The target is a bacterial acyl carrier protein.

Target sequence: MTELRETVRQFILANFLQGEDPSNLTDDTELKESGILDSLSTLKLVSFLEETFKVEFEANDLDAGNLASLASIEKLVRSKQK

Starting antibody Fv, with heavy (HC) and light (LC) chains each numbered sequentially: VH: QVQLVQSGAEVKKPGASVKVSCKASGYTFTLEVLSWVRQAPGQGLEWMGVITYSKFGLYAQKLQGRVTMTTDTSTSTAYMELRSLRSDDTAVYYCARVVGTRDIVWGQGTTVTVSS VL: DIQMTQSPSSLSASVGDRVTITCRASEDVGPSLSWYQQKPGKAPKLLIYAARYLHTGVPSRFSGSGSGTDFTLTISSLQPEDFATYYCQQHKDSLTFGQGTKLEIK

Backbone model:
Amino acid sequence: MTELRETVRQFILANFLQGEDPSNLTDDTELKESGILDSLSTLKLVSFLEETFKVEFEANDLDAGNLASLASIEKLVRSKQK
Amino acid sequence: QVQLVQSGAEVKKPGASVKVSCKASGYTFTLEVLSWVRQAPGQGLEWMGVITYSKFGLYAQKLQGRVTMTTDTSTSTAYMELRSLRSDDTAVYYCARVVGTRDIVWGQGTTVTVSS
Amino acid sequence: DIQMTQSPSSLSASVGDRVTITCRASEDVGPSLSWYQQKPGKAPKLLIYAARYLHTGVPSRFSGSGSGTDFTLTISSLQPEDFATYYCQQHKDSLTFGQGTKLEIK
Repeated sequence: MTELRETVRQFILANFLQGEDPSNLTDDTELKESGILDSLSTLKLVSFLEETFKVEFEANDLDAGNLASLASIEKLVRSKQK
Repeated sequence: QVQLVQSGAEVKKPGASVKVSCKASGYTFTLEVLSWVRQAPGQGLEWMGVITYSKFGLYAQKLQGRVTMTTDTSTSTAYMELRSLRSDDTAVYYCARVVGTRDIVWGQGTTVTVSS
Repeated sequence: DIQMTQSPSSLSASVGDRVTITCRASEDVGPSLSWYQQKPGKAPKLLIYAARYLHTGVPSRFSGSGSGTDFTLTISSLQPEDFATYYCQQHKDSLTFGQGTKLEIK
């Protein structure tokens, strides 16, 4: 797991999955379908990603496919870091 | 200490617009989600919308087209503008900072009265 | 937007009573539900987040349960400071509130 992906994983565990088994969040976990990402947690995640990785997203970057997993989020962030 | 300070009371005529400000202090504005909620006299809480400092957000379906939420990071201030005001827009308007899933800080409220 | 319906709309109770307030969502919201307390002239105060977790500083007589569409806030032994209006709010899709439940002293 890359440093970027691990940073995102730790944020999700600390903010959205408090008290849950950390093994419930894997690289393949479907974040929206599992209920981890809802409207509120998605906005908080986006805010965290932009500030932490100094990237700026556009509306279509936030489509469900781009935020579907830790791997998808990493790919999205790296695509904005150029 | 985290504080949200809102602009003062406003009296408006139907058809006008109002822009309420919400100034944050004591925290990093850029990591927060700001929600706007209103409450008409004697009525319940009505969610209006939510925004990040970077422009992403959602508006309540009822208000879509009449509301704009913006931020100014240089002044740590969020704004909510409601256009084409009607008498049933008379309410106390609150901004609220949402931190993680466990914390929320409310502004003191801004009374907006819409009367002819 | 997901509609939230609270029951009852108002309720009279005595100090020491056990009080139950319910909230029903028009769609499955999973655990994405919060409970707030509001006293006249004050901003709301968060009580319960993620359906069942107590916010910091909230007395243990408050508890929340439920998932999906049906949720319950319980006050196990009502205290004088608990007379207020209570709101649920879902945050699965948009952030809509229930219409509120006014809890009054009998």

All structures and effects described here are computed predictions, and none has been confirmed by experiment.

The first variant pairs HC Y53E with LC L95W and scores far below the starting design. Originally, HC Tyr53 in CDR-H2 only grazes target Ser47, Glu50 and Glu51, while LC Leu95 in CDR-L3 brushes target Leu40. The variant cannot be placed reliably on the target. A glutamate may be repelled by the acidic pair, or tryptophan may be too large for the space beside Leu40.

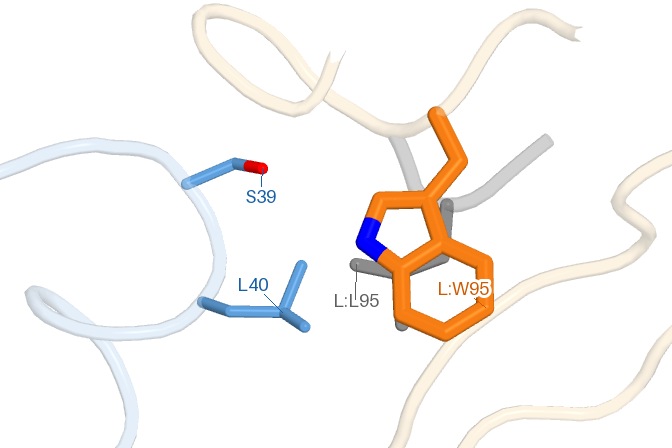
LC L95W near target Ser39 and Leu40, with the old side chain in gray, the new one in orange and target residues in blue. Throughout, dashed lines are the polar contacts of just the one model drawn; a bond that most other predictions lack is treated as absent in the text.

With HC Y53H and HC G57S, the predicted effect is neutral. HC His53 rests against target Ser47 and hydrogen-bonds to it, whereas HC Ser57 loses the glycine's faint contact with target Leu43. Elsewhere, LC Arg52 and Tyr53 engage target Glu20, but HC Leu31 leaves target Glu51 and HC Thr101 loses its bond to the target Asn15 backbone. Gains and losses appear to cancel, and the starting design remains the current lead.

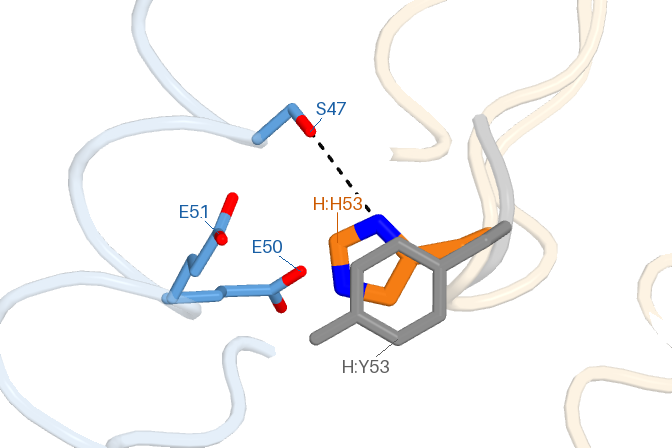
HC Y53H with target Ser47, Glu50 and Glu51.

Combining HC V98I with LC S94G has a positive predicted effect. In CDR-H3, Val98 lies against target Leu40 and Lys44, while the larger Ile98 settles on Leu40 alone, a good hydrophobic partner. LC position 94 bonds to target Ser39 through its backbone, so glycine preserves that link. HC Leu31 also gains contact with target Phe48, and LC Arg52 forms a salt bridge with target Glu20. Either mutation could be responsible, and both enter the current lead.

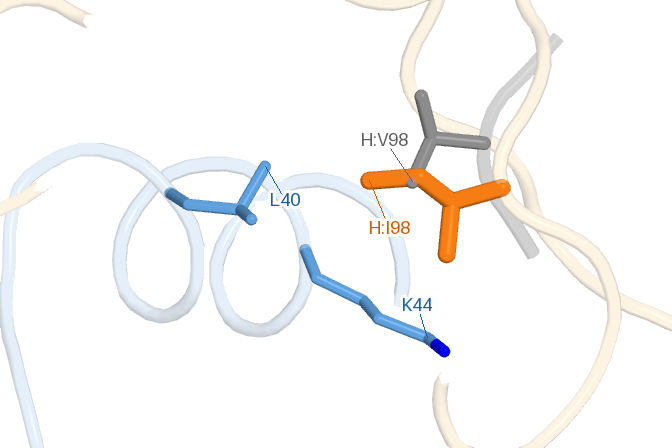
HC V98I with target Leu40 and Lys44.

A variant carrying HC Y53S and LC D93G scores below the current lead and is dropped. Neither tyrosine nor serine at HC 53 makes a lasting target contact here, and LC 93 merely skims target Ser39 before and after. The losses lie elsewhere: HC Leu31 leaves target Phe48, and LC Tyr53 stops bonding to target Glu20. The smaller side chains may support their loops less well.

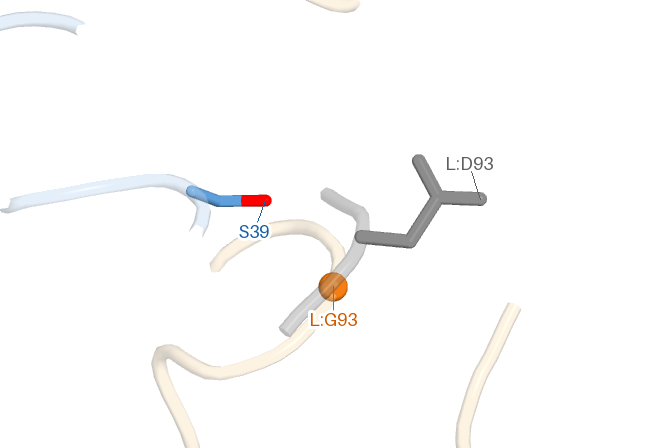
LC D93G beside target Ser39.

For HC V50Y, K55N and R102Y together, the predicted effect is strongly negative. In the current lead, HC Val50 sits against target Leu43, HC Lys55 forms a salt bridge with target Glu56, and HC Arg102 lightly touches target Asn15 through Gln18. No dependable binding mode emerges for the variant. Tyrosine may crowd Leu43, and removing positive charges may be costly against an acidic target.

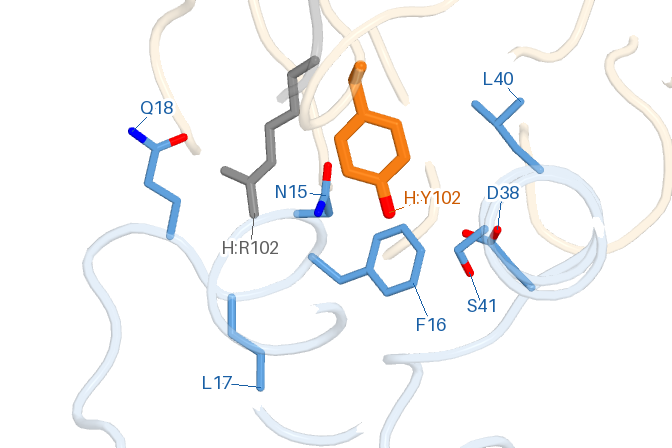
HC R102Y laid onto the earlier design's pose, with target Asn15 through Gln18, Asp38, Leu40 and Ser41.

LC S32D with LC G94L also scores far below the current lead. LC Ser32 in CDR-L1 contacts and hydrogen-bonds to target Asp38, and the LC Gly94 backbone bonds to target Ser39. The variant's position on the target is uncertain. Aspartate would set one carboxylate against another, while leucine might crowd a loop that accommodates serine or glycine.

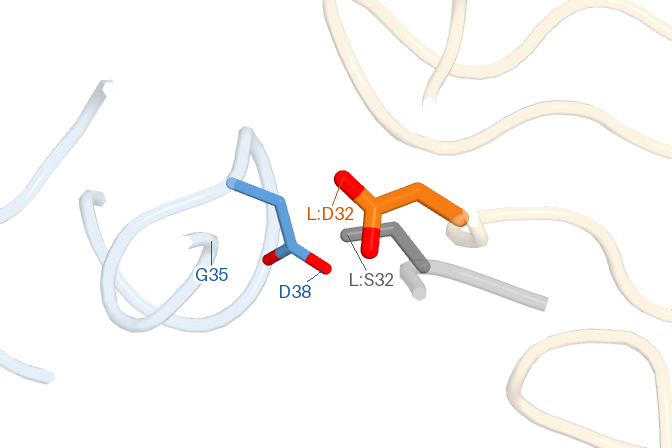
LC S32D with target Gly35 and Asp38.

The predicted effect of HC F56V plus LC H91T is negative. The ring of HC Phe56 in CDR-H2 covers target Val46, Phe57, Glu58 and Leu62, whereas valine makes no persistent contact. LC Thr91 retains the histidine's hydrogen bonds to target Asp38 and Ser39 but gives up its contact with Leu40. Reduced hydrophobic contact plausibly explains the decline, and the current lead stands.

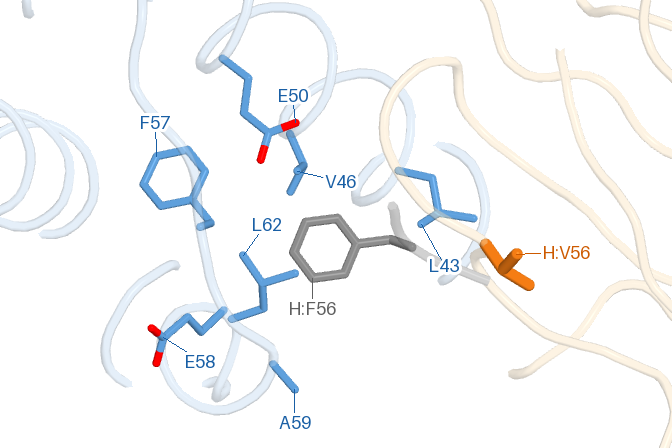
HC F56V with target Leu43, Val46, Glu50, Phe57, Glu58, Ala59 and Leu62.

HC V33I and HC T52D yield a variant that scores far below the current lead. HC Val33 in CDR-H1 lies against target Leu43 and Lys44, and HC Thr52 also touches Leu43. The modelled complex becomes too uncertain to assign new contacts. Burying a charged aspartate against leucine is a likely penalty, although isoleucine may also fit poorly.

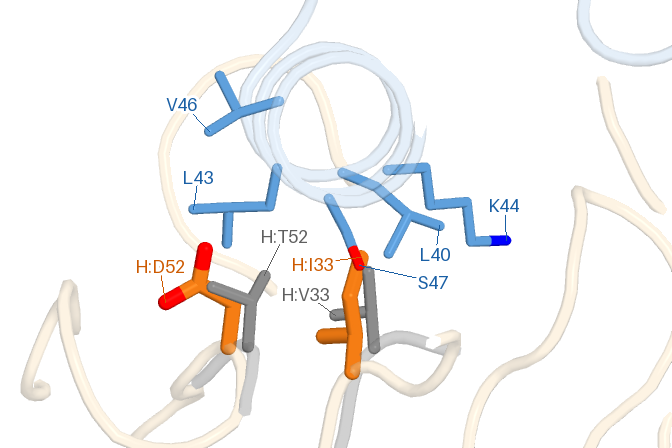
HC V33I and T52D with target Leu40, Leu43, Lys44, Val46 and Ser47.

When HC V33W accompanies HC R102T, the predicted effect is again strongly negative, and no reliable arrangement is found. Tryptophan may overfill the space that HC Val33 occupies against target Leu43 and Lys44. HC Arg102 makes only glancing contacts, but its charge may matter, since both variants that remove it fare badly. Neither tests that removal alone.

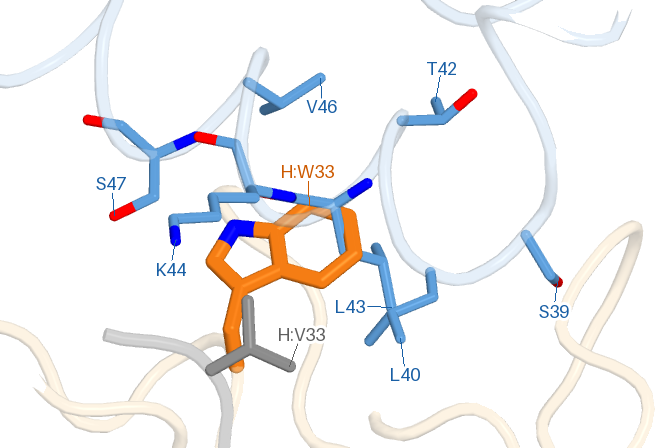
HC V33W laid onto the earlier design's pose, with target Ser39, Leu40, Thr42, Leu43, Lys44, Val46 and Ser47.

The variant with HC V33L and LC G30Y scores above the current lead and replaces it. HC Leu33 keeps the valine's contacts with target Leu43 and Lys44 and also reaches Leu40. Leucine branches farther from the backbone than isoleucine and is smaller than tryptophan, which may suit this helical surface. LC position 30 has no stable target contact as either glycine or tyrosine. Nearby, HC Leu58 meets target Ser39 and LC Leu95 meets Leu40. The contacts point toward Leu33, though its effect is not isolated.

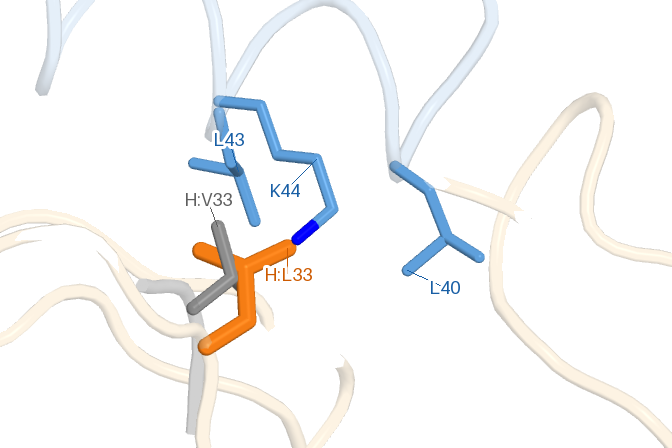
HC V33L with target Leu40, Leu43 and Lys44.

LC H91T, now paired with LC K92Y, has a positive predicted effect. LC Thr91 loses the histidine's contact with target Leu40, but it keeps the bond to Asp38, nestles against that residue and adds backbone bonding to Ser39. LC Tyr92 retains part of the lysine's backbone bonding to Ser39. In CDR-L1, Tyr30 now meets target Glu33 and Pro31 meets Ser34, although LC Ser32 stops bonding to Asp38 and HC Ser54 to target Glu50. Both mutations join the current lead. Because H91T also appears in an earlier, lower-scoring variant, its value may depend on the accompanying residues.

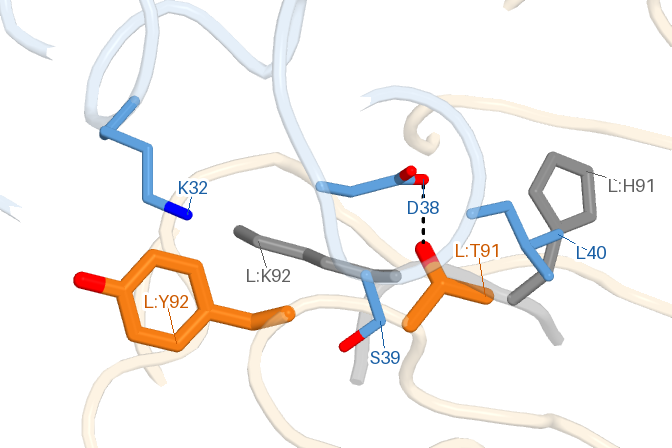
LC H91T and K92Y with target Lys32, Asp38, Ser39 and Leu40.

Introducing LC S32P and LC Y53F gives a strongly negative predicted effect. LC Pro32 presses against target Gly35 and Asp38, which serine only grazes, while LC Phe53 in CDR-L2 loses the tyrosine's slight contact with target Glu20. However, LC Pro31 leaves target Ser34 and Gly35, and LC Thr91 loses some backbone bonding to Ser39. Consecutive prolines may distort CDR-L1, showing how a local gain can accompany a poorer interface.

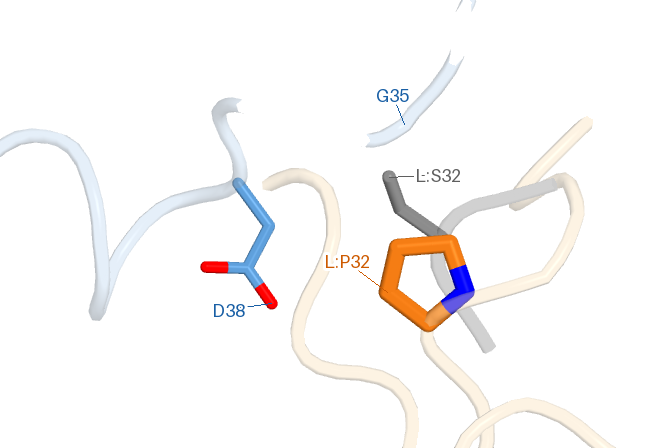
LC S32P with target Gly35 and Asp38.

The combination of HC L58P, LC Y30E and LC Y92F scores far below the current lead. Proline weakens the contact that HC Leu58 makes with target Leu43. LC Glu30 loses the tyrosine's contact with target Glu33, perhaps through charge repulsion. LC Phe92 still bonds to target Ser39 through its backbone and now touches Asp38, but LC Thr91 loses its hydrogen bond to Asp38 and LC Pro31 leaves Ser34 and Gly35. The penalty cannot be assigned to any single mutation.

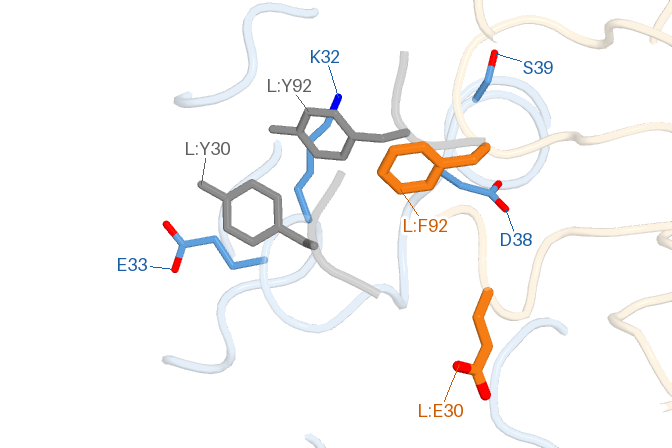
LC Y92F and Y30E with target Lys32, Glu33, Asp38 and Ser39.

HC T30R with LC D93E scores about level with the current lead and is not retained. HC Arg30 forms a salt bridge with target Glu51, where threonine has no consistent contact, and LC 93 still only skims target Ser39. An exposed salt bridge may gain little once water is displaced and a flexible side chain is fixed in place.

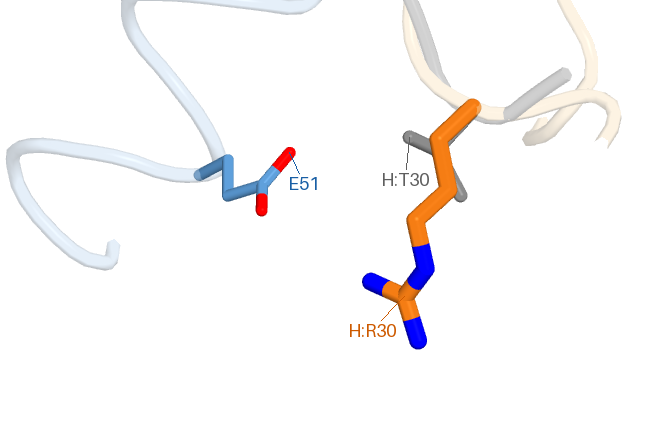
HC T30R with target Glu51.

For HC F29S, T30S and F56I, the predicted effect is positive. HC position 29 has no lasting target contact before or after, but HC Ser30 gains a hydrogen bond to target Glu51. HC Ile56 gives up most of the phenylalanine's broad footprint yet still reaches target Phe57, which the shorter valine does not. HC Ser54 regains its bond to target Glu50 and the HC Ile98 backbone bonds to Lys44, while HC Lys55 loses its bond to the Phe57 backbone. The new polar contacts may outweigh these losses, and all three mutations are kept.

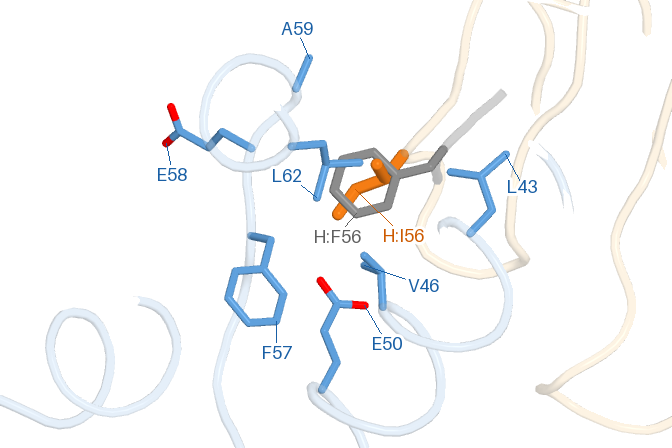
HC F56I with target Leu43, Val46, Glu50, Phe57, Glu58, Ala59 and Leu62.

This variant is the best overall, scoring far above the starting design with a confidently predicted interface. It carries HC F29S, T30S, V33L, F56I and V98I, together with LC G30Y, H91T, K92Y and S94G.

Final sequence: VH: QVQLVQSGAEVKKPGASVKVSCKASGYTSSLELLSWVRQAPGQGLEWMGVITYSKIGLYAQKLQGRVTMTTDTSTSTAYMELRSLRSDDTAVYYCARIVGTRDIVWGQGTTVTVSS VL: DIQMTQSPSSLSASVGDRVTITCRASEDVYPSLSWYQQKPGKAPKLLIYAARYLHTGVPSRFSGSGSGTDFTLTISSLQPEDFATYYCQQTYDGLTFGQGTKLEIK

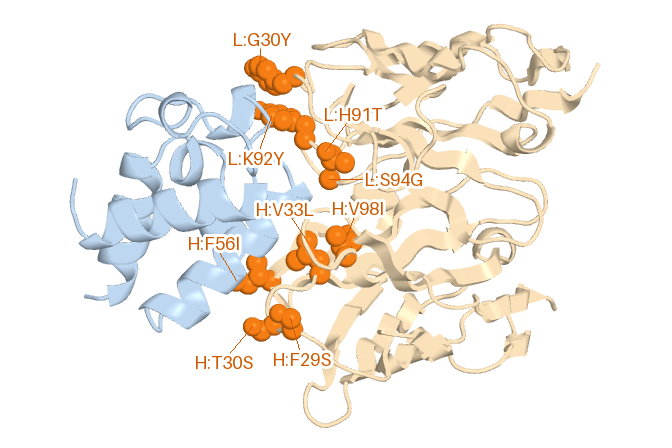
The final complex, with the target in pale blue, the binder in pale orange and side chains that differ from the start as orange spheres.

Against this target, the predictions favor medium-sized, uncharged side chains around the helix bearing Leu40, Leu43 and Lys44. HC Leu33, Val50, Thr52 and Ile98, with LC Leu95, cover that surface. HC Leu31 extends the contact to target Ser47 and Phe48, and HC 56 appears to need a hydrophobic side chain long enough to reach target Phe57.

Around this core, the predictions favor polar partners for the target's acids: HC Ser30 for Glu51, HC Ser54 for Glu50, and LC Thr91 and HC Arg102 for Asp38. The CDR-L3 backbone holds target Ser39, with a small residue preferred at LC 94, while LC Tyr30 and Tyr92 lie against target Glu33 and Lys32.

The predictions disfavor bulky aromatics at HC 33, HC 50 and LC 95, new carboxylates facing the target's acids or Leu43, prolines at LC 32 and HC 58, and removal of HC Arg102. Because every variant combines mutations, these preferences remain inferences.